# A helical minibinder on the surface of SarZ

The surface that this binder covered on SarZ, an HTH-type transcriptional regulator from Hyphomicrobiales, was largely helical, with a cluster of leucines bordered by polar and charged side chains. Variants of the 88-residue minibinder were compared in steps, each against the parent, meaning the best design up to that point. All structures and binding outcomes described here came from computational prediction, and none was measured.

Target sequence: MPAPIIPADPDELAAQIKLDVLICFAAYSASHAFSRFYRPMLDKLGLTYPQFIVLMVLWEKGKTTMKALTSELMLDSNTLTPLLKKLEAAGLVERSRNKDDERVLDVAPTAKAMALKPDGQKASLALALATGESLEGVLELQQRLTRARDNIEKALEA

Starting binder sequence: PTLKEELKMLDEIAKEKDKMQKIAFIELFVKAVAVQKEAKEHPEKHPPEDVEATIQGKIDEFQAFQKAVDAIKWKVRQRKGKVEEMMQ

Computed backbone of the complex, before any changes:
């Protein structure tokens, strides 16, 4: 990539800065709104928001690997490991060495974690309803956010 | 059927049950949106407490279905573990 070009036209520069703020701000504020929405429900379950996000992945995938979780969550292992240790201490996650490859760490939800899934699904429904979107709207939002994320990741790898 | 064939069948059953549960949740969401939309369009016919009770009833039906399917998935997982043990 060549060095960033400073536009000669101030109006073009202002438009570019405005666009960047709109995208970054919209994503940041939406994430904050999600976290605030879940907090009262998660307090009743004894979960933090990061713990809930991990459980949502485990409820969907079942047993998986540490590597798959870091990739799915966009978290490095330094961030994910303390979180998993807290979940394990709470009896919600089991971590074990893979039988076929001891270098692979398996992560699975416990029966206690699976018992929380109905409450998690109710909370997810409540959030989806609170957006005011139809099913098509929710799916479009998910697809566009996921595509933007993947494209940004590809650009970082270039 | 052979142990390998039974393992394949168990995997297919688990995948089908996962699909059923995902579809049921999507249907719950669509039904809940429809209830909210009707209540918004005709608020005099749909007091807020009746709307909440209706949506909760649909959640209860979904969760009962989910629990029944989870019981089947549990049995499949137990049998799969035993089949894998017998193949060693």
């Amino acid at each position: 990539m060549p060095a960033p070009i400073i536009p000669a036209d101030p109006d073009e520069l202002a438009a570019q800065i405005k666009l960047d703020v709109l995208i970054c701000f919209a994503a940041y504020s939406a994430s904050h709104a999600f976290s605030r929405f879940y907090r009262p429900m998660l307090d009743k379950l004894g979960l933090t928001y990061p713990q809930f996000i991990v459980l949502m992945v485990l409820w969907e995938k079942g047993k998986t690997t540490m590597k798959a979780l870091t990739s799915e969550l966009m978290l490095d292992s330094n961030t994910l490991t303390p979180l998993l240790k807290k979940l394990e201490a709470a009896g919600l996650v089991e971590r074990s060495r893979n039988k076929d490859d001891e270098r692979v760490l398996d992560v699975a939800p416990t029966a206690k974690a699976m018992a929380l899934k109905p409450d998690g699904q109710k909370a997810s429904l409540a959030l989806a309803l609170a957006t005011g979107e139809s099913l098509e709207g929710v799916l479009e939002l998910q697809q566009r956010l996921t595509r933007a994320r993947d494209n940004i990741e590809k650009a970082l790898e270039a | 059927p052979t142990l390998k064939e039974e393992l394949k069948m168990l995997d297919e059953i688990a995948k089908e049950k996962d699909k059923m549960q995902k579809i049921a949740f999507i249907e719950l969401f669509v039904k809940a949106v429809a209830v909210q939309k009707e209540a918004k369009e005709h608020p005099e016919k749909h007091p807020p407490e009746d709307v909440e009770a209706t949506i909760q009833g649909k959640i209860d039906e979904f969760q009962a279905f989910q629990k029944a399917v989870d019981a089947i998935k549990w049995k499949v997982r137990q049998r799969k573990g035993k089949v894998e043990e017998m193949m060693q």

In the starting model, the binder's first helix laid Phe25, Ile26, Leu28, Phe29, Val30 and Ala32 across a patch formed around target Leu125, Leu129 and Leu135. Its second helix offered Gln56, Gln63 and Gln66 as hydrogen-bond partners to target Lys122, Pro118 and Gln121, respectively.

## The leucine patch and its polar border

For binding to the target, Gln63Asp was predicted to be harmful. Binder Gln63 had donated a hydrogen bond to the backbone of target Pro118. Aspartate is shorter, negatively charged and normally unable to donate such a bond, which may have made it a poor fit. The variant could not be placed reliably on the target, however, so its contacts were unknown. The parent was retained.

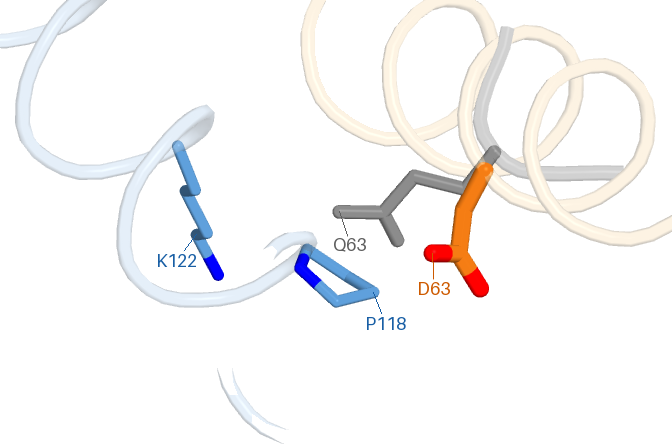
Gln63Asp is shown near target Pro118 and Lys122, with the variant laid onto the parent's pose, the old side chain gray, the new one orange and target residues blue. The close-ups each come from a single predicted structure, whose polar contacts are dashed; the text follows the consensus of the predictions, so the two can differ.

The Ala32Leu variant bound about as well as the parent in the prediction. Alanine had rested against target Leu129, and leucine reached target Leu125 as well, while binder Gln66 lost its hydrogen bond to target Gln121. The extra hydrophobic contact brought no net advantage, and alanine stayed.

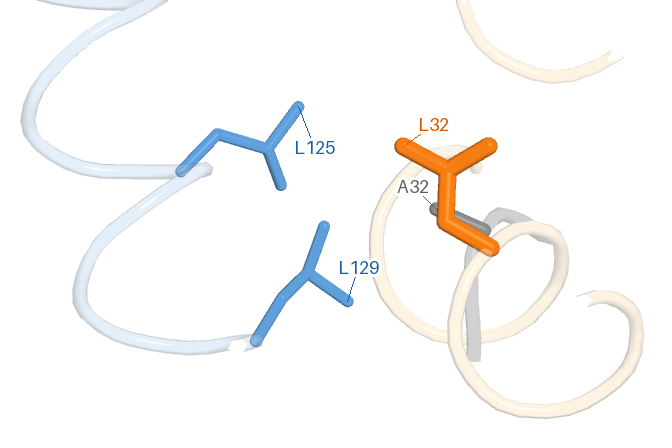
Ala32Leu is shown beside target Leu125 and Leu129.

The next variant, Val33Gln, was predicted to bind more tightly than the parent. Valine, on the first helix, had only grazed target Leu129 and Glu133. Glutamine lay against that leucine and hydrogen-bonded to the backbone of the glutamate, in a target loop. Binder Phe25 also gained contact with target Ser124, and binder Ala32 with target Leu125. The benefit may have come from the longer reach or from replacing a β-branched residue with one better suited to a helix. Gln33 was carried forward.

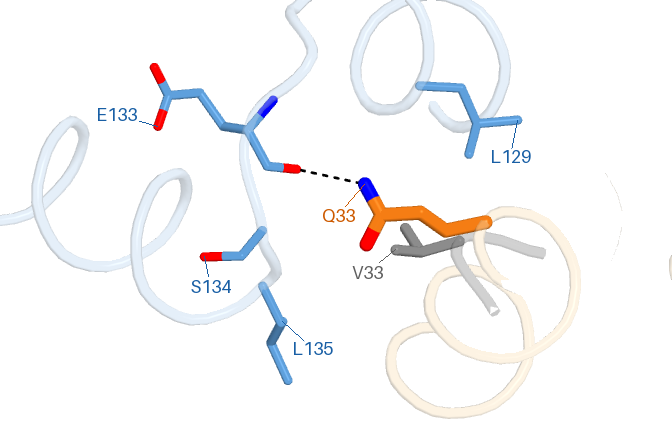
Val33Gln is shown with target Leu129, Glu133, Ser134 and Leu135.

With Ile59Glu, the modelled complex stayed about as strong as before. Isoleucine, on the second helix, had touched target Lys122 and Leu125, whereas glutamate kept only the lysine contact. Binder Gln63 exchanged its hydrogen bond to target Pro118 for one to target Gln121, so that particular backbone bond appeared replaceable. A negative charge near the lysine may have offset the lost packing. The mutation was not kept.

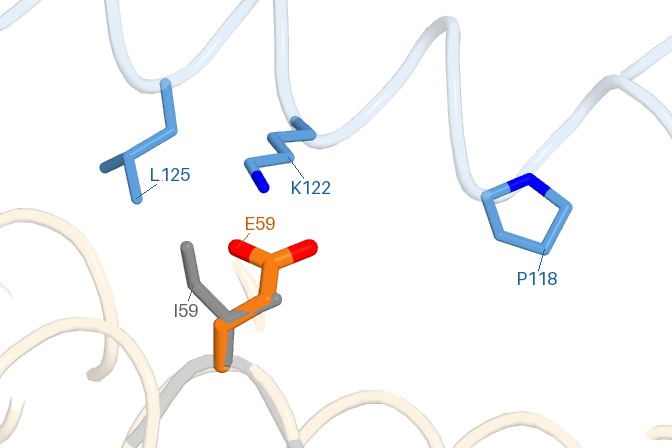
Ile59Glu is shown with target Pro118, Lys122 and Leu125.

## Around target Glu60 and Met114

Lys22Arg was inconsequential for predicted binding. Binder Lys22 had formed a salt bridge with target Glu60, but arginine, despite carrying the same charge, found no stable partner. The bridge therefore seemed to contribute little, as is common where water competes for charged groups. Lysine remained.

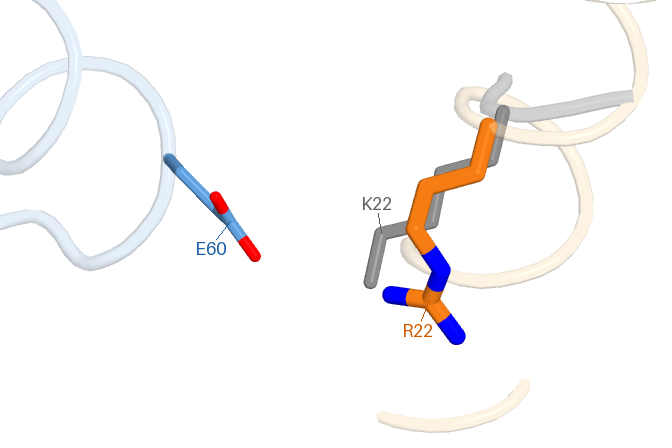
Lys22Arg is shown near target Glu60.

The Arg77Trp variant was predicted to bind the target far better. Arginine, late in the second helix, had made no lasting contact, while tryptophan settled against target Lys61, Gly62 and Met114. Its broad indole ring probably suited a surface made of methionine, a lysine's hydrocarbon stem and the accessible backbone of glycine.

Elsewhere, binder Asp70 gained contact with target Lys117, and binder Ala32 lost touch with target Leu125. The improvement came despite two new approaches between like charges, binder Asp18 near target Glu60 and binder Lys73 near target Lys117. This variant became the parent.

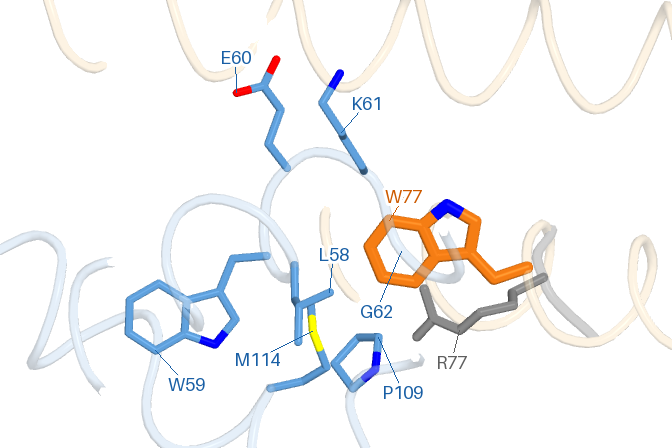
Arg77Trp is shown with the earlier binder laid onto the variant's pose, among target residues including Glu60, Lys61, Gly62 and Met114.

## Along the target helix bearing Gln121 and its flanks

The Gln66Ser variant was computed to bind more tightly than the parent. Binder Gln66 had by then been leaning on target Lys117, without its original hydrogen bond to target Gln121. Serine restored a bond to that glutamine, and binder Lys67 came to rest on target Pro118. The shorter polar side chain may have fitted more easily between the two helices. Ser66 was carried forward.

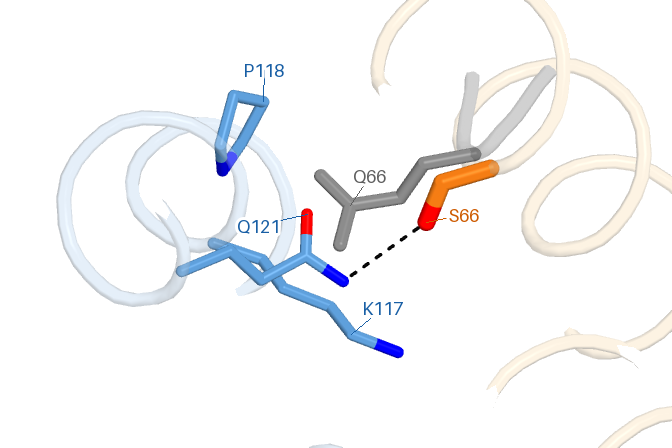
Gln66Ser is shown with target Lys117, Pro118 and Gln121.

Owing to the paired mutations Asp18Asn and Ile26Met, the modelled complex strengthened. Asparagine kept the contact with target Glu60, removed the meeting of two negative charges and added a hydrogen bond to that residue's backbone. Methionine preserved isoleucine's contact with target Leu135 and extended to target Leu139, while binder Phe29 gained contact with target Val138. Both relief of repulsion and wider hydrophobic coverage were plausible causes, but neither mutation was examined alone. Both entered the parent.

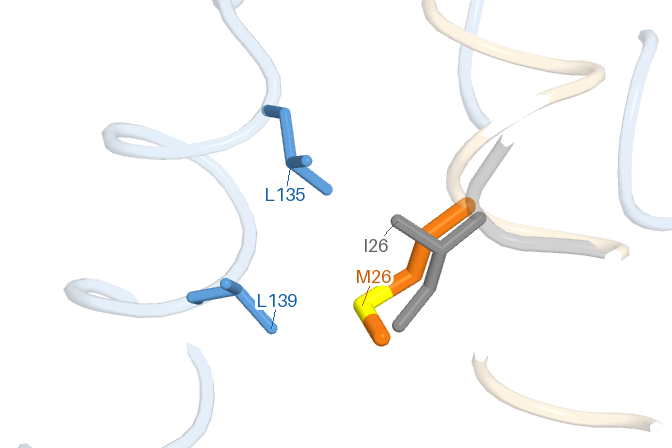
Ile26Met is shown beside target Leu135 and Leu139.

For predicted binding, Ala32Val together with Lys67Arg made little difference. Valine met target Leu129 just as alanine had. Arginine gave up the lysine's contact with target Pro118, and binder Gln56 lost its hydrogen bond to target Lys122. As with leucine earlier, a larger side chain at binder position 32 showed no evident benefit. Neither mutation was retained.

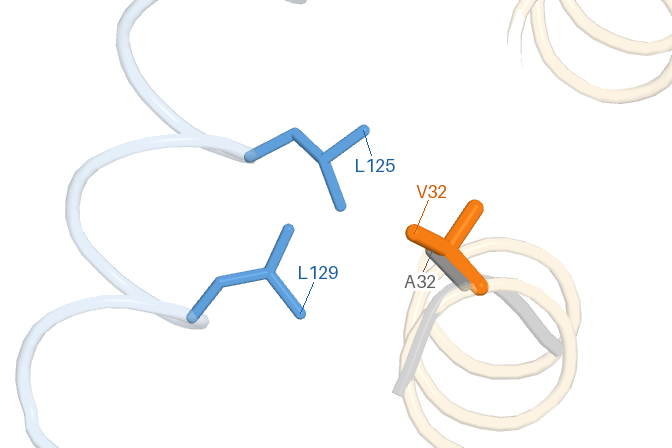
Ala32Val is shown beside target Leu125 and Leu129.

As for the Lys67Gly variant, its expected binding was about the same as the parent's. Removing the side chain removed its contact with target Pro118, while binder Gln63 gained a hydrogen bond to target Gln121. Taken with the arginine variant, this suggested that the packing of binder Lys67 was dispensable. The parent was unchanged.

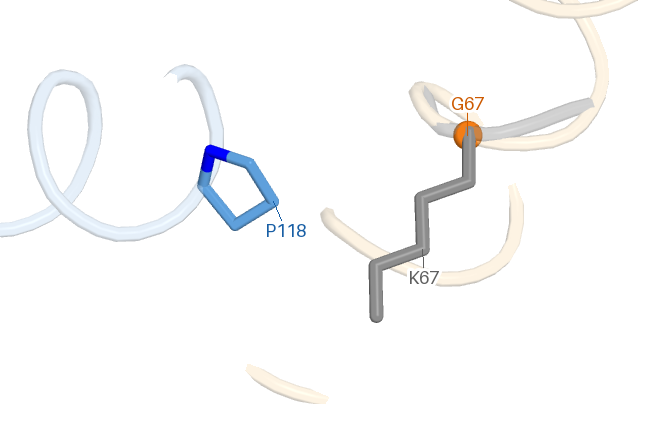
Lys67Gly is shown near target Pro118.

## The target loop between Leu129 and Leu135

The Phe29Arg variant was predicted to bind less tightly than the parent. The phenyl ring had sat among target Leu125, Ala128, Leu129, Ser134, Leu135 and Val138. Arginine hydrogen-bonded to the backbones of target Ala128 and Glu133, but packed only against target Ala128 and Leu135. Among other shifts, binder Met26 lost contact with target Leu139, and binder Gln21 lost its hydrogen bond to target Lys117. The new bonds apparently could not repay the cost of exchanging an aromatic ring for a charge in hydrophobic surroundings. Phenylalanine stayed.

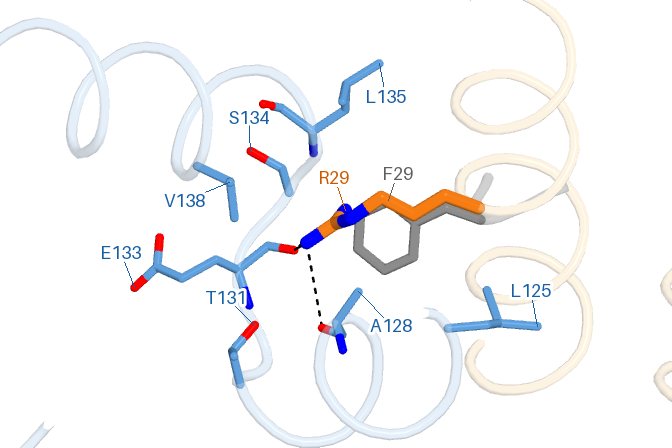
Phe29Arg is shown among target residues including Leu125, Ala128, Glu133, Leu135 and Val138.

After Gln33Ala, the predicted complex held about as well as before. Alanine lost the hydrogen bond to the backbone of target Glu133 and only brushed target Leu129, so that bond seemed unnecessary in this parent. Glutamine and alanine both favor helices more than valine does, which could explain the two results at this position. Alternatively, contacts acquired in the meantime may have made the site less important. Gln33 was retained.

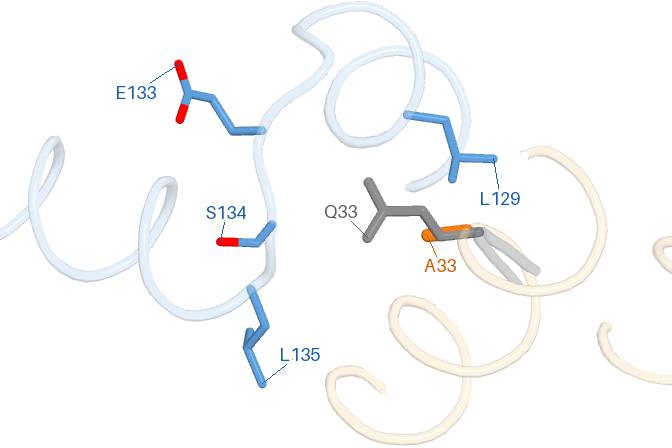
Gln33Ala is shown with target Leu129, Glu133, Ser134 and Leu135.

## Contacts along both binder helices and at the C-terminus

The combination of Val30Tyr and Gln88His was predicted to be inconsequential for binding. Valine had packed against target Leu135, which the bulkier tyrosine scarcely touched. At the binder's C-terminus, histidine kept glutamine's contacts with target Lys99 and Asp100 and added a hydrogen bond to the lysine's backbone. A bond between a chain end and a loop may have been worth little, or the two mutations may have offset each other. Neither was kept.

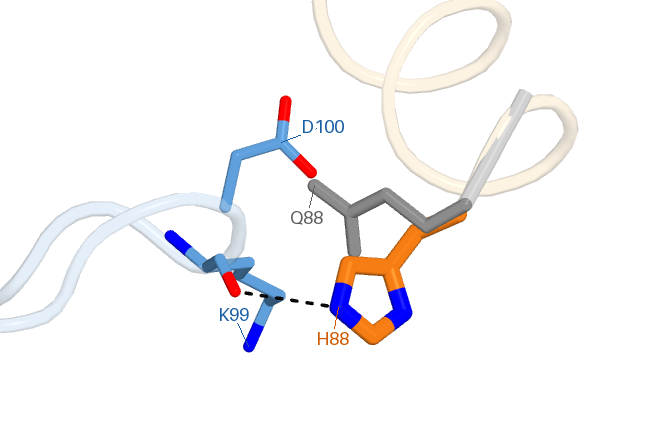
Gln88His is shown beside target Lys99 and Asp100.

The variant carrying Gln21Glu and Trp74Leu bound much like the parent in the model. Glutamate turned a hydrogen bond with target Lys117 into a salt bridge, while leucine gave up the tryptophan's contacts with target Thr110, Ala111 and Met114. Several hydrogen bonds rearranged elsewhere, and binder Glu84 lost its salt bridge to target Lys63. Because gains could have masked losses, the step did not establish that binder Trp74 was dispensable. The parent stood.

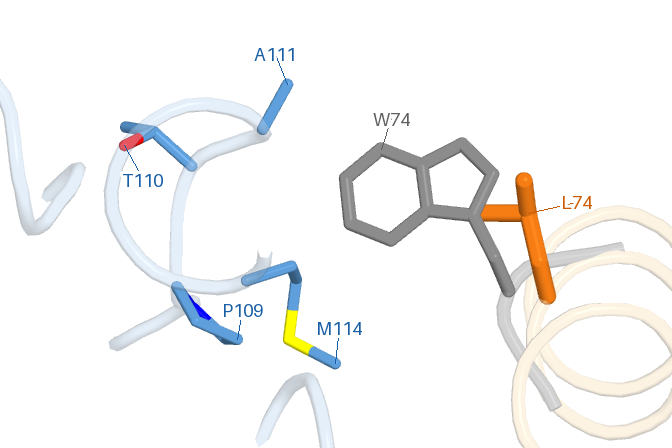
Trp74Leu is shown with target Pro109, Thr110, Ala111 and Met114.

The variant with Leu28Glu and Val30Leu was predicted to bind far less tightly than the parent. Binder Leu28 had rested on target Leu125, which glutamate hardly reached, whereas leucine at binder position 30 maintained the contact with target Leu135. Packing was also lost between binder Phe29 and target Val138, binder Gln36 and target Leu129, and binder Gln63 and target Pro118. A carboxylate beside the leucine patch was a plausible cause, but the larger residue at position 30 might also have disturbed the fit, and the two effects were not separated. Both mutations were discarded.

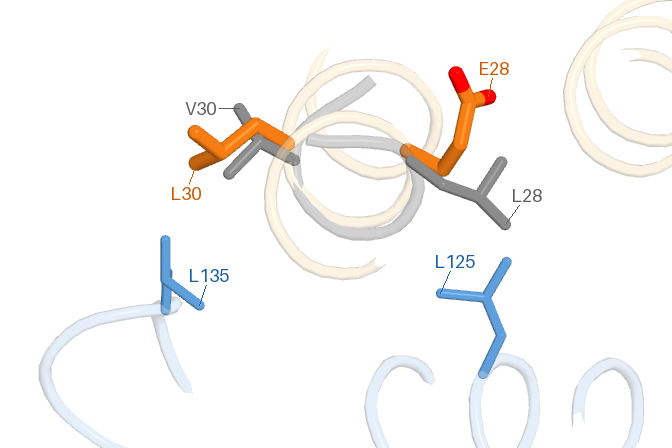
Leu28Glu and Val30Leu are shown with target Leu125 and Leu135.

Owing to Trp77Tyr, the modelled complex weakened. Tyrosine still lay against target Lys61 and Gly62 and added a hydrogen bond to the backbone of target Glu60, but it no longer reached target Met114. Binder Trp74 also lost contact with target Thr110, and several hydrogen bonds shifted. Considered alongside arginine, this suggested that the site favored a ring system wide enough to span from the glycine to the methionine. Tryptophan was retained.

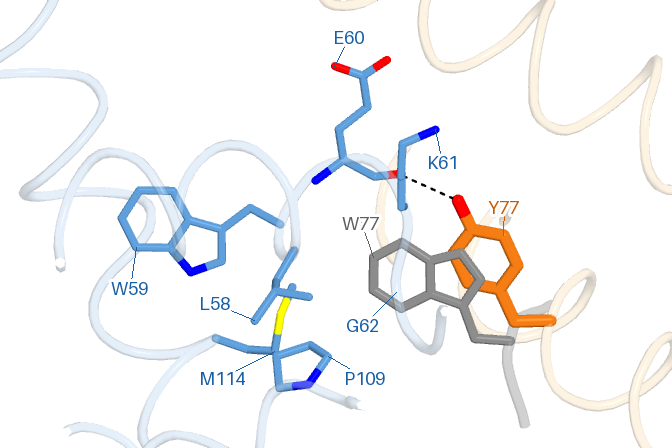
Trp77Tyr is shown among target residues including Glu60, Lys61, Gly62 and Met114.

## The interface as a whole

The best design carried Asp18Asn, Ile26Met, Val33Gln, Gln66Ser and Arg77Trp. It was predicted to bind far better than the starting design, and its interface was modelled with confidence.

Final binder sequence: PTLKEELKMLDEIAKEKNKMQKIAFMELFVKAQAVQKEAKEHPEKHPPEDVEATIQGKIDEFQAFSKAVDAIKWKVWQRKGKVEEMMQ

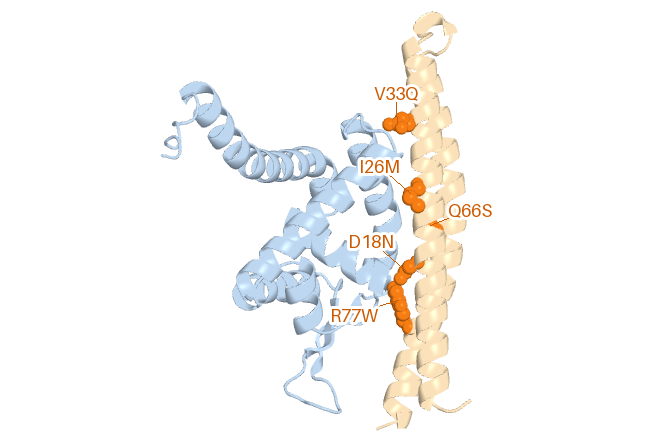
The whole final complex is shown with the target pale blue, the binder pale orange and the side chains that differ from the start as orange spheres.

The predictions favored a binder with two aromatic anchors: Phe29 in the target's leucine patch, and Trp77 across target Lys61, Gly62 and Met114. Between them, they favored neutral polar side chains, with binder Gln63 near target Pro118 and a small Ser66 facing target Gln121. Paired mutations gave less direct support to hydrophobic Met26 and Leu28 on the binder and to a neutral Asn18 opposite target Glu60. At binder position 33, glutamine was preferred to valine, and alanine later served about equally well.

Binder positions 22, 32, 59, 67 and 88 tolerated the substitutions tried, some of them in pairs, without predicted gain. The choices to avoid were arginine at position 29, aspartate at 63, arginine or tyrosine at 77, and glutamate at 28 combined with leucine at 30. At both anchors, the predictions favored broad nonpolar contact over added hydrogen bonds to the target's backbone.